Student: The target is serine O-acetyltransferase from Actinomyces naeslundii, and the binder is an antibody Fv.

Target sequence: MRIPSSHTTPWTSIRPRAVIGPGCHIGHGVTIGGRKGIEMVPALGRGVAVGCGATILGPISIGGGAMVGADTVVLHDVPAGAMVAGVPARIIKEKAA

Starting design: VH: QVQLVQSGAEVKKPGSSVKVSCKASGYSFSRDPINWVRQAPGQGLEYLGIIFVKVDVANYNEKFKGRVTITADKSTSTAYMELSSLRSEDTAVYYCARSLRSSGPGSSVFAVWGQGTMVTVSS VL: DVVMTQSPLSLPVTLGQPASISCRSSQSLVDDYGDTYLYWFQQRPGQSPRRLIYQGSNRDSGVPDRFSGSGSGTDFTLKISRVEAEDVGVYYCMQAVELTPTFGQGTKLEIK

Modelled complex:
């Protein structure tokens, strides 16, 4: 998998079929992966920011411009522009109007 | 009754562009990726690329990068594939195919195919 | 790119007899979780491809049980236990272990 302009750092685990849109920033220690028996893996839209230590799993979509807080566990779709945090992730800020 | 209905056959000259449409019905269009595959006469299947409609991100087979553009219009539930700088070698039937974005056991890949669009490139 | 190689490329079969199509990949199609990303498609004359087998061995809904898929790693087989007239067409294997799938060359099945 190749995503131009995306940024990943050492210690990040990303499945080969993961989709990372242009301009994403992926912090240290991030896991982006699937689950056993489920073919689809996460897809990240343009400009998504993922904080260090976050885990993003399963057949989910993260909308463009969304922000995933450090150490967050994301198991469901994230709307574009939203900020999510926690284990499991919850929306803590919707995108500005 | 999930369906993918493609636009009609086209005849094009070398150096021009073609844009094939793929209209989806019977499901929530934005949830599932749409793939594009082609087949030259008497030849095998060749992958072109995919649009992840939900996040608006396309990925292309490197062989076609720079000539192929895949897009989607959520308001009309239609995906498009545009191939530029056409050559005679691009004469083929072009298919769209849906992969299901499901959280269940994996039967997702290329589950539903469009009827195909013949594109003929001739001088 | 993962190279997919089918054999034979042409397969004449007597009606009612078994048929076997081999598919070999240039690298393993098994992911870190043990799931196999090998798929079989049938293309009848004049029609779009139809998926028959997913994840190596699972039949799609509506596919007759005379079709079976087997194999692991890099070597896979599609078998038809008793060929019927409706089975005429071209069969393709495909990998989806990576984001860009690739197809085998196709095997043309004919009734001789």
């Amino acid at each position: 998998m190749r995503i131009p302009s995306s940024h990943t750092t050492p210690w990040t685990s990303i499945r080969p079929r993961a989709v990372i849109g242009p301009g994403c920033h992926i912090g240290h220690g991030v896991t982006i992966g699937g689950r056993k028996g489920i073919e689809m893996v996460p897809a990240l839209g343009r400009g998504v920011a993922v904080g260090c230590g976050a885990t993003i799993l399963g057949p989910i979509s993260i909308g463009g411009g969304a922000m995933v807080g450090a150490d967050t566990v994301v198991l469901h779709d994230v709307p574009a522009g939203a900020m999510v945090a926690g284990v499991p992730a919850r929306i803590i800020k919707e995108k500005a109007a | 009754q999930v369906q993918l209905v493609q636009s009609g056959a086209e005849v094009k000259k070398p150096g021009s562009s073609v844009k094939v449409s793929c209209k989806a019905s019977g499901y929530s269009f934005s949830r599932d990726p749409i793939n594009w595959v082609r087949q030259a006469p008497g030849q095998g299947l060749e992958y072109l690329g995919i649009i992840f409609v939900k996040v608006d991100v396309a990925n292309y087979n490197e062989k076609f990068k720079g000539r192929v553009t895949i897009t989607a219009d959520k308001s009309t539930s239609t995906a498009y594939m545009e191939l530029s700088s056409l050559r005679s070698e691009d004469t083929a039937v072009y298919y769209c195919a849906r992969s299901l974005r499901s959280s269940g056991p994996g039967s997702s890949v290329f589950a539903v195919w469009g009827q195909g669009t013949m594109v003929t490139v001739s001088s | 790119d993962v190279v997919m190689t089918q054999s034979p490329l042409s397969l004449p079969v007597t009606l009612g007899q078994p048929a076997s199509i081999s598919c070999r990949s240039s690298q393993s199609l098994v992911d870190d979780y043990g799931d196999t990303y090998l798929y079989w498609f049938q293309q009848r004359p004049g029609q779009s491809p139809r998926r028959l087998i997913y994840q190596g061995s699972n039949r799609d809904s509506g596919v007759p049980d005379r079709f079976s898929g087997s194999g692991s790693g890099t070597d896979f087989t599609l078998k038809i236990s008793r060929v019927e007239a409706e089975d005429v067409g071209v069969y393709y294997c495909m990998q989806a272990v990576e984001l860009t799938p690739t197809f085998g060359q196709g095997t043309k099945l004919e009734i001789k």

Where is the site?

Tutor: It is mostly loops around a short helix containing Glu39, with hydrophobic surface at Val19, positive charge at Arg35 and Lys36, and negative charge at Asp77. Binder residues carry HC for heavy chain or LC for light chain, and all others are the target's. Numbering is sequential along each chain. Every structure and outcome here is a computed view of the interface, not a laboratory measurement.

Student: Round one is LC V97I. Is it an upgrade?

Tutor: No, it is predicted to be more of a sidegrade. LC Val97, in CDR-L3, only grazes Pro16 and Arg17, and so does isoleucine. The extra carbon apparently finds nothing to fill, and the starting design remains the baseline, the best so far.

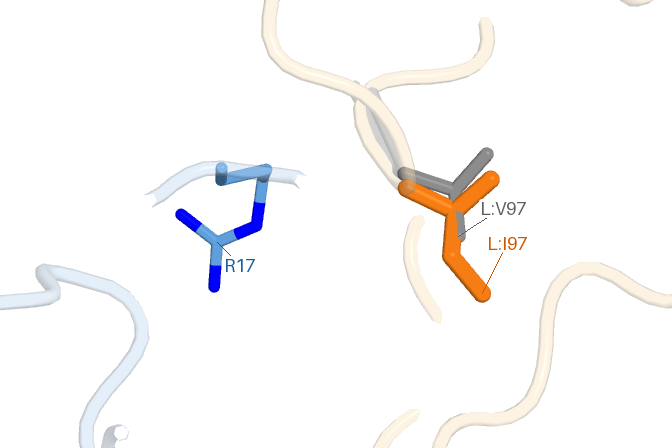
LC V97I beside target Arg17, with the old side chain gray, the new one orange and the target blue. These views use one predicted model apiece and draw its polar contacts as dashes; some don't hold up in repeat predictions, and the text doesn't count them.

Student: How is binding affected by LC G56A?

Tutor: It isn't, really, in the prediction. Neither glycine nor alanine keeps in touch with the target from this CDR-L2 position, so the added methyl has no partner.

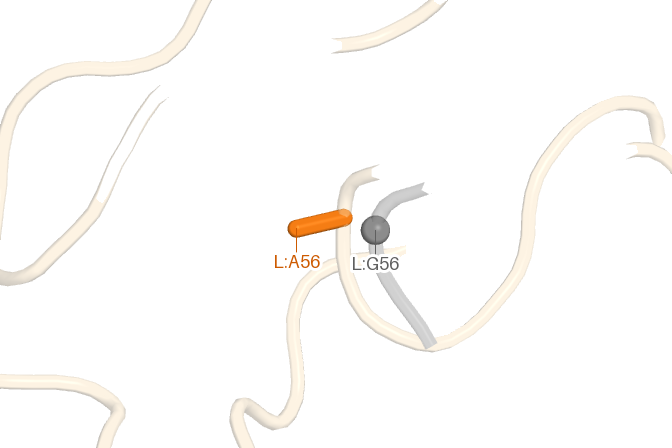
LC G56A, with no target residue close enough to draw.

Student: Does LC A96L make the binder less effective?

Tutor: No, it is modelled as about equally effective. LC Ala96 in CDR-L3 hardly reaches Arg17, while leucine rests against it and adds a hydrogen bond from its own backbone. The contacts don't explain why this brings no benefit, and the baseline stands.

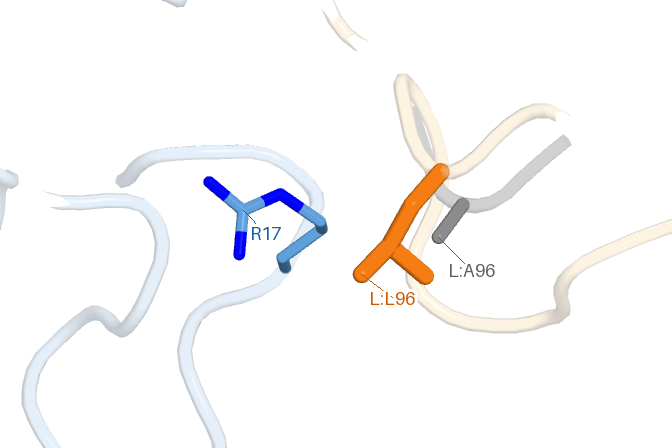
LC A96L with target Arg17.

Student: Would HC S108G compromise the binder's hold?

Tutor: Unlikely; the hold is predicted to tighten, and this becomes the baseline. HC Ser108 in CDR-H3 hydrogen-bonds to Glu39 through side chain and backbone, whereas glycine only brushes it. But the binder shifts on the target. HC Ile50 now meets Ile38, HC Asn59 meets Val19, and HC Arg101 bonds to the Glu39 backbone. In exchange, HC Gly106 loses its backbone bond with Gly37, and LC Asp31 and LC Tyr33 leave Arg15. Small, flexible glycine may let the loop settle into a better overall fit.

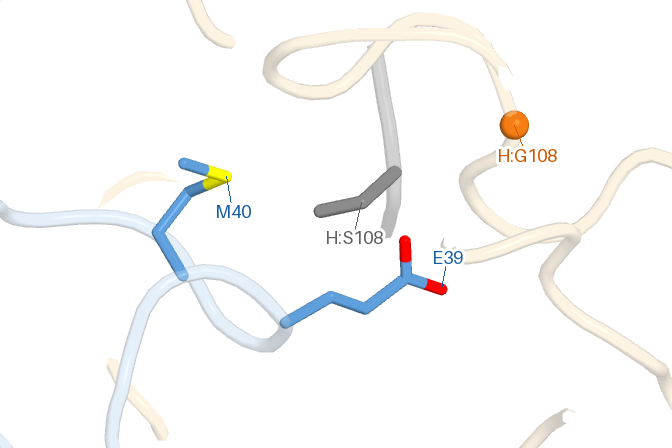
HC S108G with target Glu39 and Met40.

Student: Is HC F52Y with HC R101L predicted to improve on the baseline?

Tutor: No, it is a large step backward. HC Arg101 in CDR-H3 lies against Pro59 and hydrogen-bonds to Ser61 and the backbones of Glu39, Val41 and Pro59. Leucine's side chain cannot donate such bonds and merely touches Glu39. In CDR-H2, HC Tyr52 keeps phenylalanine's contacts with Val19 and Ala43 and adds a bond to the Ile38 backbone, while HC Asn59 leaves Val19. Losing the arginine network is the likelier cause, though neither change is tested alone.

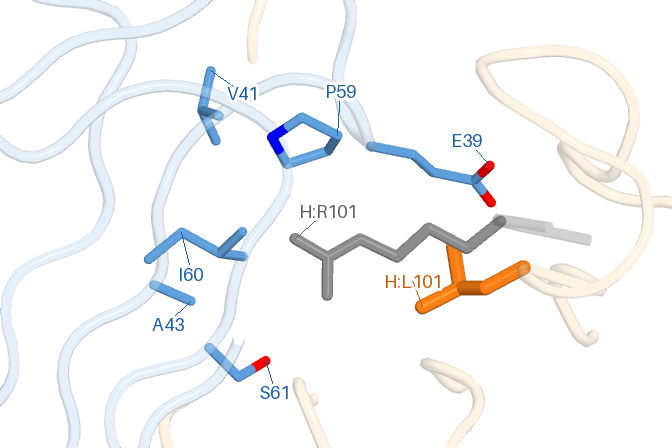
HC R101L with target Glu39, Val41, Pro59 and Ser61.

Student: Is HC V55H an upgrade?

Tutor: No, it is a severe predicted downgrade. HC Val55 in CDR-H2 nestles against Ala43 and Ser61. With histidine, the binder cannot be placed reliably, so there are no new contacts to read. A larger, more polar ring may not fit where the compact valine sits.

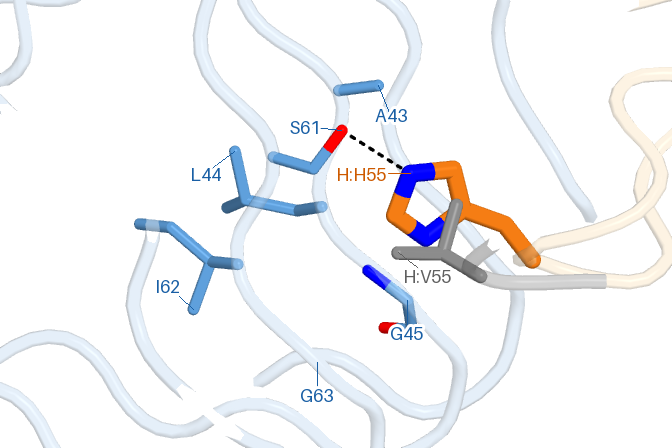
HC V55H with target Ala43, Gly45 and Ser61.

Student: How is binding affected by HC V57L together with LC V97Q?

Tutor: Negatively, the prediction says. HC Val57 in CDR-H2 covers Val19, Gly21 and Gly45, and leucine gives up Gly45. HC Val55 also loses Ala43, and HC Asn59 loses Val19. LC Gln97 retains valine's contact with Lys36 and its backbone bond with Gly37. This suggests that the longer leucine unsettles CDR-H2, but the glutamine could share the blame.

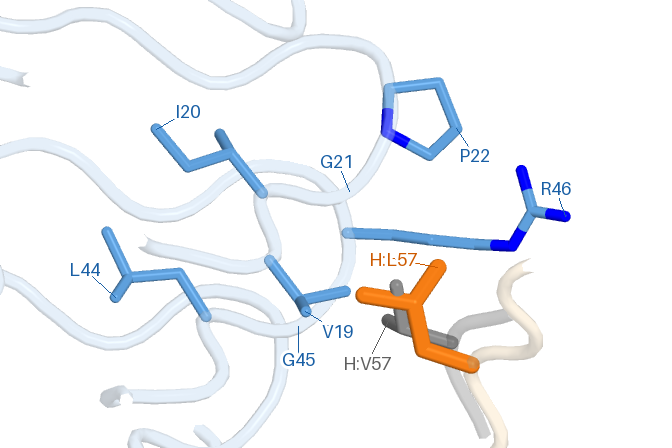
HC V57L with target Val19, Gly21 and Gly45.

Student: Do LC D35W and LC E98Y render the binder less effective?

Tutor: Yes, it is expected to be less effective. LC Asp35 in CDR-L1 forms a salt bridge with Arg35, as LC Glu98 in CDR-L3 does with Arg17. The tryptophan finds no lasting contact, and the tyrosine only skims Lys36 and Ile38. LC Asp31 also loses its bridge to Arg35, and HC Asn59 leaves Val19, although LC Leu99 reaches Val19 and the LC Val30 backbone bonds to Lys36. Trading both acids for bulky aromatics probably suits this positive patch poorly.

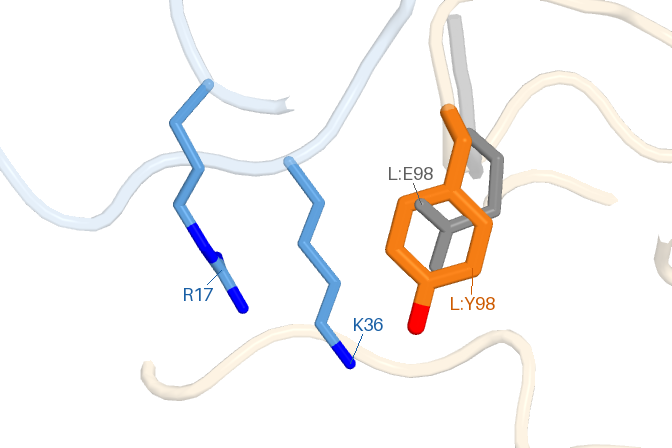
LC E98Y with target Arg17 and Lys36.

Student: Would HC G104T loosen the hold?

Tutor: Unlikely; the modelled hold stays about the same. This CDR-H3 position has no persistent contact as glycine or threonine, so the baseline still carries only HC S108G.

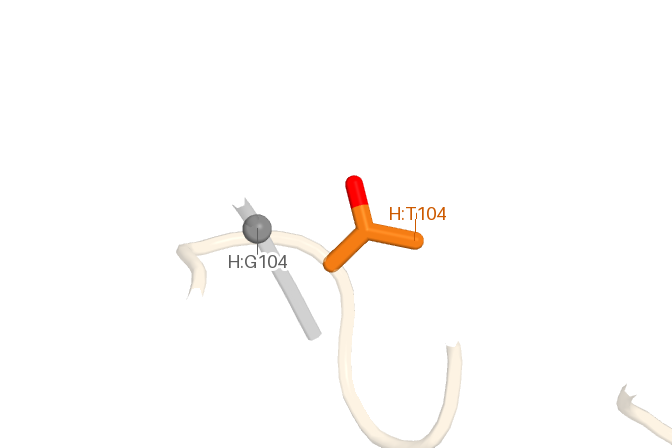
HC G104T, with no target residue near enough to show.

Student: Is HC P33L combined with HC G104T predicted to be an improvement?

Tutor: Yes, an improvement, and both changes join the baseline. HC Pro33 in CDR-H1 scarcely reaches Glu39, whereas leucine packs against it, plausibly using the glutamate's nonpolar stem. HC Thr104 still has no steady partner, while HC Asn59 loses Val19 and HC Pro105 loses Arg35. Since HC G104T alone is neutral, the leucine probably supplies the gain, though the two could cooperate.

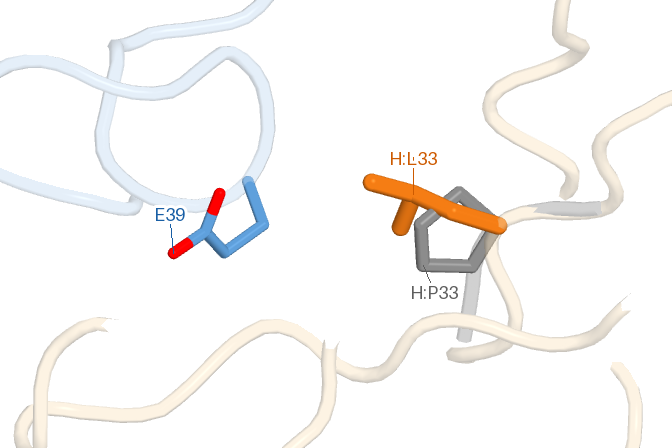
HC P33L with target Glu39.

Student: Is LC Y39R an upgrade?

Tutor: No, it is computed to be a sidegrade. LC Tyr39 in CDR-L1 has no stable contact in this baseline, and arginine only brushes Glu39, forming no salt bridge despite the opposite charges. The backbones of LC Ala96 and LC Val97 gain bonds to Gly37 and Arg17 respectively, without evident benefit.

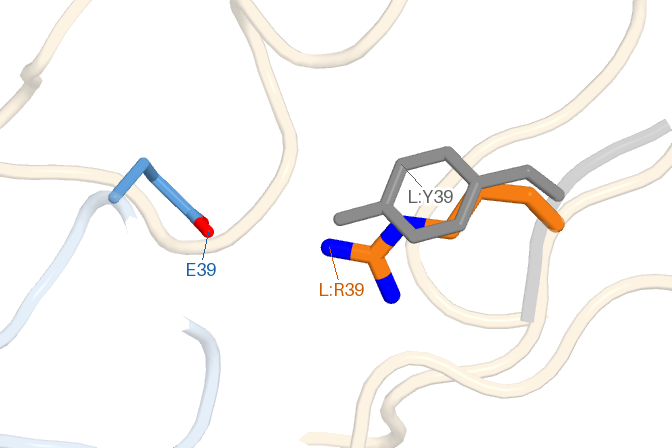
LC Y39R with target Glu39.

Student: How does HC P105A affect binding?

Tutor: Hardly at all, as modelled. HC Pro105 in CDR-H3 leans on Met40, while alanine just grazes Glu39 and Met40. Arg17 gains a backbone bond from LC Val97 and a salt bridge with LC Glu98. Either these compensate or the Met40 contact matters little.

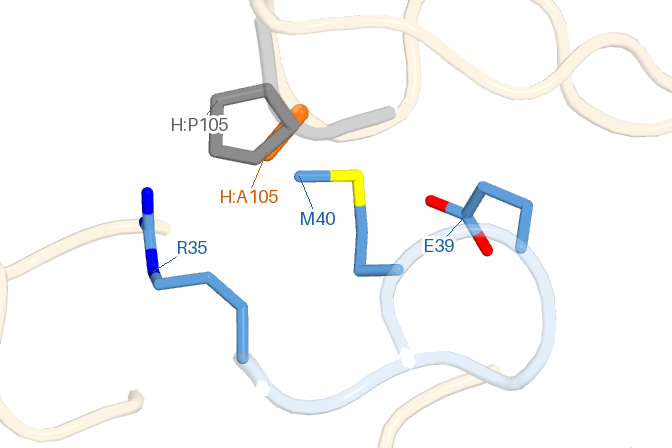
HC P105A with target Arg35, Glu39 and Met40.

Student: Does HC P105E make the binder less effective?

Tutor: No, it is predicted to be equally effective. Glutamate gives up proline's Met40 contact and finds no replacement. HC Lys54 stops packing against Ser61, and Glu39 loses its packing with HC Arg101 and its bond from the HC Gly106 backbone. With alanine also tolerated, the proline looks dispensable, though it stays in the baseline.

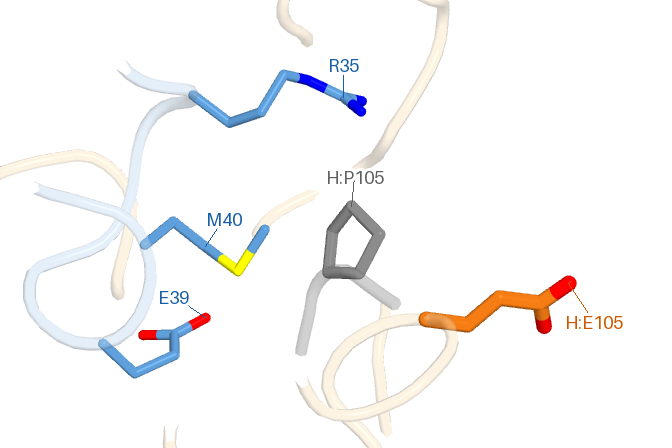
HC P105E with target Arg35, Glu39 and Met40.

Student: Would LC D35N with LC V97I compromise the hold?

Tutor: Unlikely; the predicted hold is much the same, so neither is kept. Neutral asparagine loses the salt bridge from LC Asp35 to Arg35, leaving a faint touch. LC Ile97 keeps valine's Lys36 contact and adds a backbone bond with Gly37, and HC Asn59 regains Val19. That bridge seems expendable, at least alongside these gains.

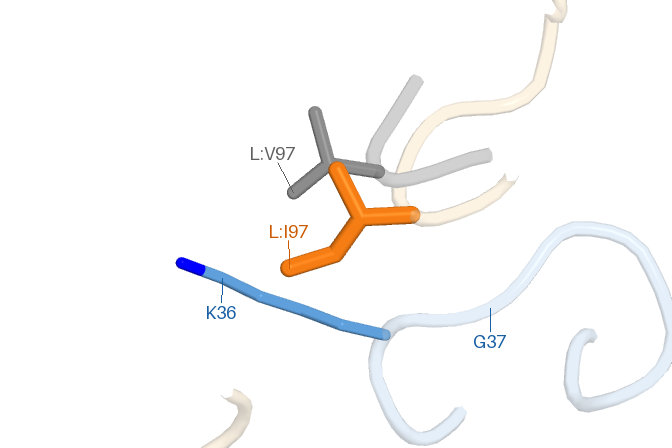
LC V97I with target Lys36 and Gly37.

Student: Is HC V57I with LC Y37E predicted to beat the baseline?

Tutor: No, it falls far behind. LC Tyr37 in CDR-L1 lies across Lys36 and Gly37 and hydrogen-bonds to the Lys36 backbone. Glutamate loses all that and puts negative charge near Glu39. HC Ile57 keeps valine's Gly21 contact but swaps Gly45 for Arg46. HC Pro105 also moves from Met40 to Arg35, and HC Gly106 loses its bond to Glu39. Repulsion and the missing ring are plausible causes, but the isoleucine's share is unknown.

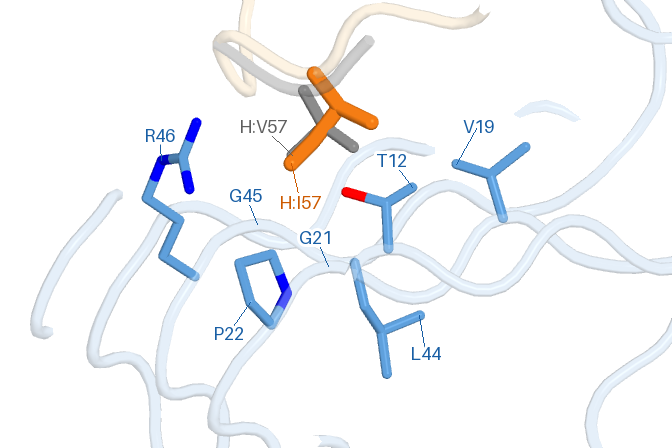
HC V57I with target Val19, Gly21, Gly45 and Arg46.

Student: Is HC R101Y with HC T104I an upgrade?

Tutor: No, a predicted downgrade. HC Arg101 packs along Glu39, Pro59 and Ile60, and bonds to Ser61 and the backbones of Val41 and Ile60. Tyrosine touches Met40 and Pro59 but makes none of those bonds. LC Leu99 gains Val19, and HC Ile104, like the threonine, has no steady contact. The lost arginine is again the likelier cause, though it is not isolated.

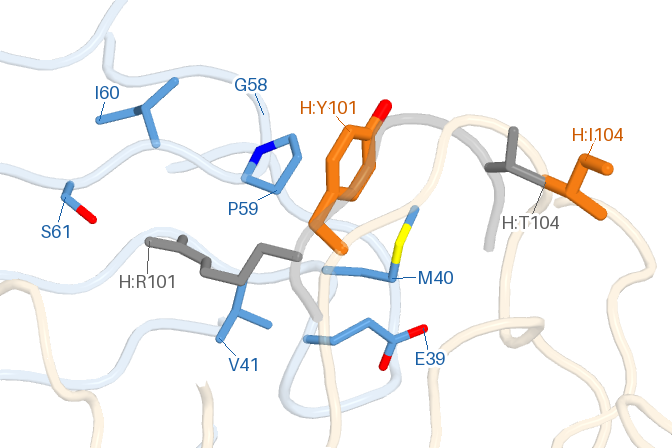
HC R101Y and HC T104I with target Glu39, Met40, Val41, Pro59, Ile60 and Ser61.

Student: Which design is best overall?

Tutor: The one from round ten, carrying HC P33L, HC G104T and HC S108G. It is predicted to bind far better than the start, with moderate confidence in its interface.

Final design: VH: QVQLVQSGAEVKKPGSSVKVSCKASGYSFSRDLINWVRQAPGQGLEYLGIIFVKVDVANYNEKFKGRVTITADKSTSTAYMELSSLRSEDTAVYYCARSLRSSTPGSGVFAVWGQGTMVTVSS VL: DVVMTQSPLSLPVTLGQPASISCRSSQSLVDDYGDTYLYWFQQRPGQSPRRLIYQGSNRDSGVPDRFSGSGSGTDFTLKISRVEAEDVGVYYCMQAVELTPTFGQGTKLEIK

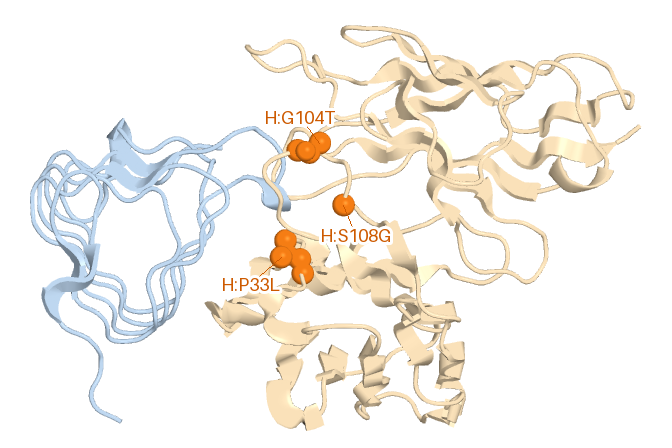
The whole final complex, with the target pale blue, the binder pale orange and the side chains that differ from the start as orange spheres.

Student: What does this target want from a binder?

Tutor: Around Glu39, the predictions favor flexible HC Gly108, hydrophobic HC Leu33, and HC Arg101, whose long side chain donates hydrogen bonds to Ser61 and exposed target backbone. In CDR-H2 they favor compact HC Val55 against Ser61 and HC Val57 against Gly21 and Gly45. Aromatic HC Phe52 covers Val19, Ile38 and Ala43, while positive HC Arg31 and HC Lys54 pair with Asp77. LC Tyr37 supplies a ring and a hydrogen bond at Lys36, and acidic LC Asp31 and LC Asp35 face Arg35. HC positions 104 and 105 appear tolerant.

The predictions disfavor histidine at HC position 55. On the less certain evidence of paired changes, they also disfavor replacing HC Arg101, enlarging HC Val57, putting an acid at LC position 37, and exchanging LC Asp35 and LC Glu98 for aromatics.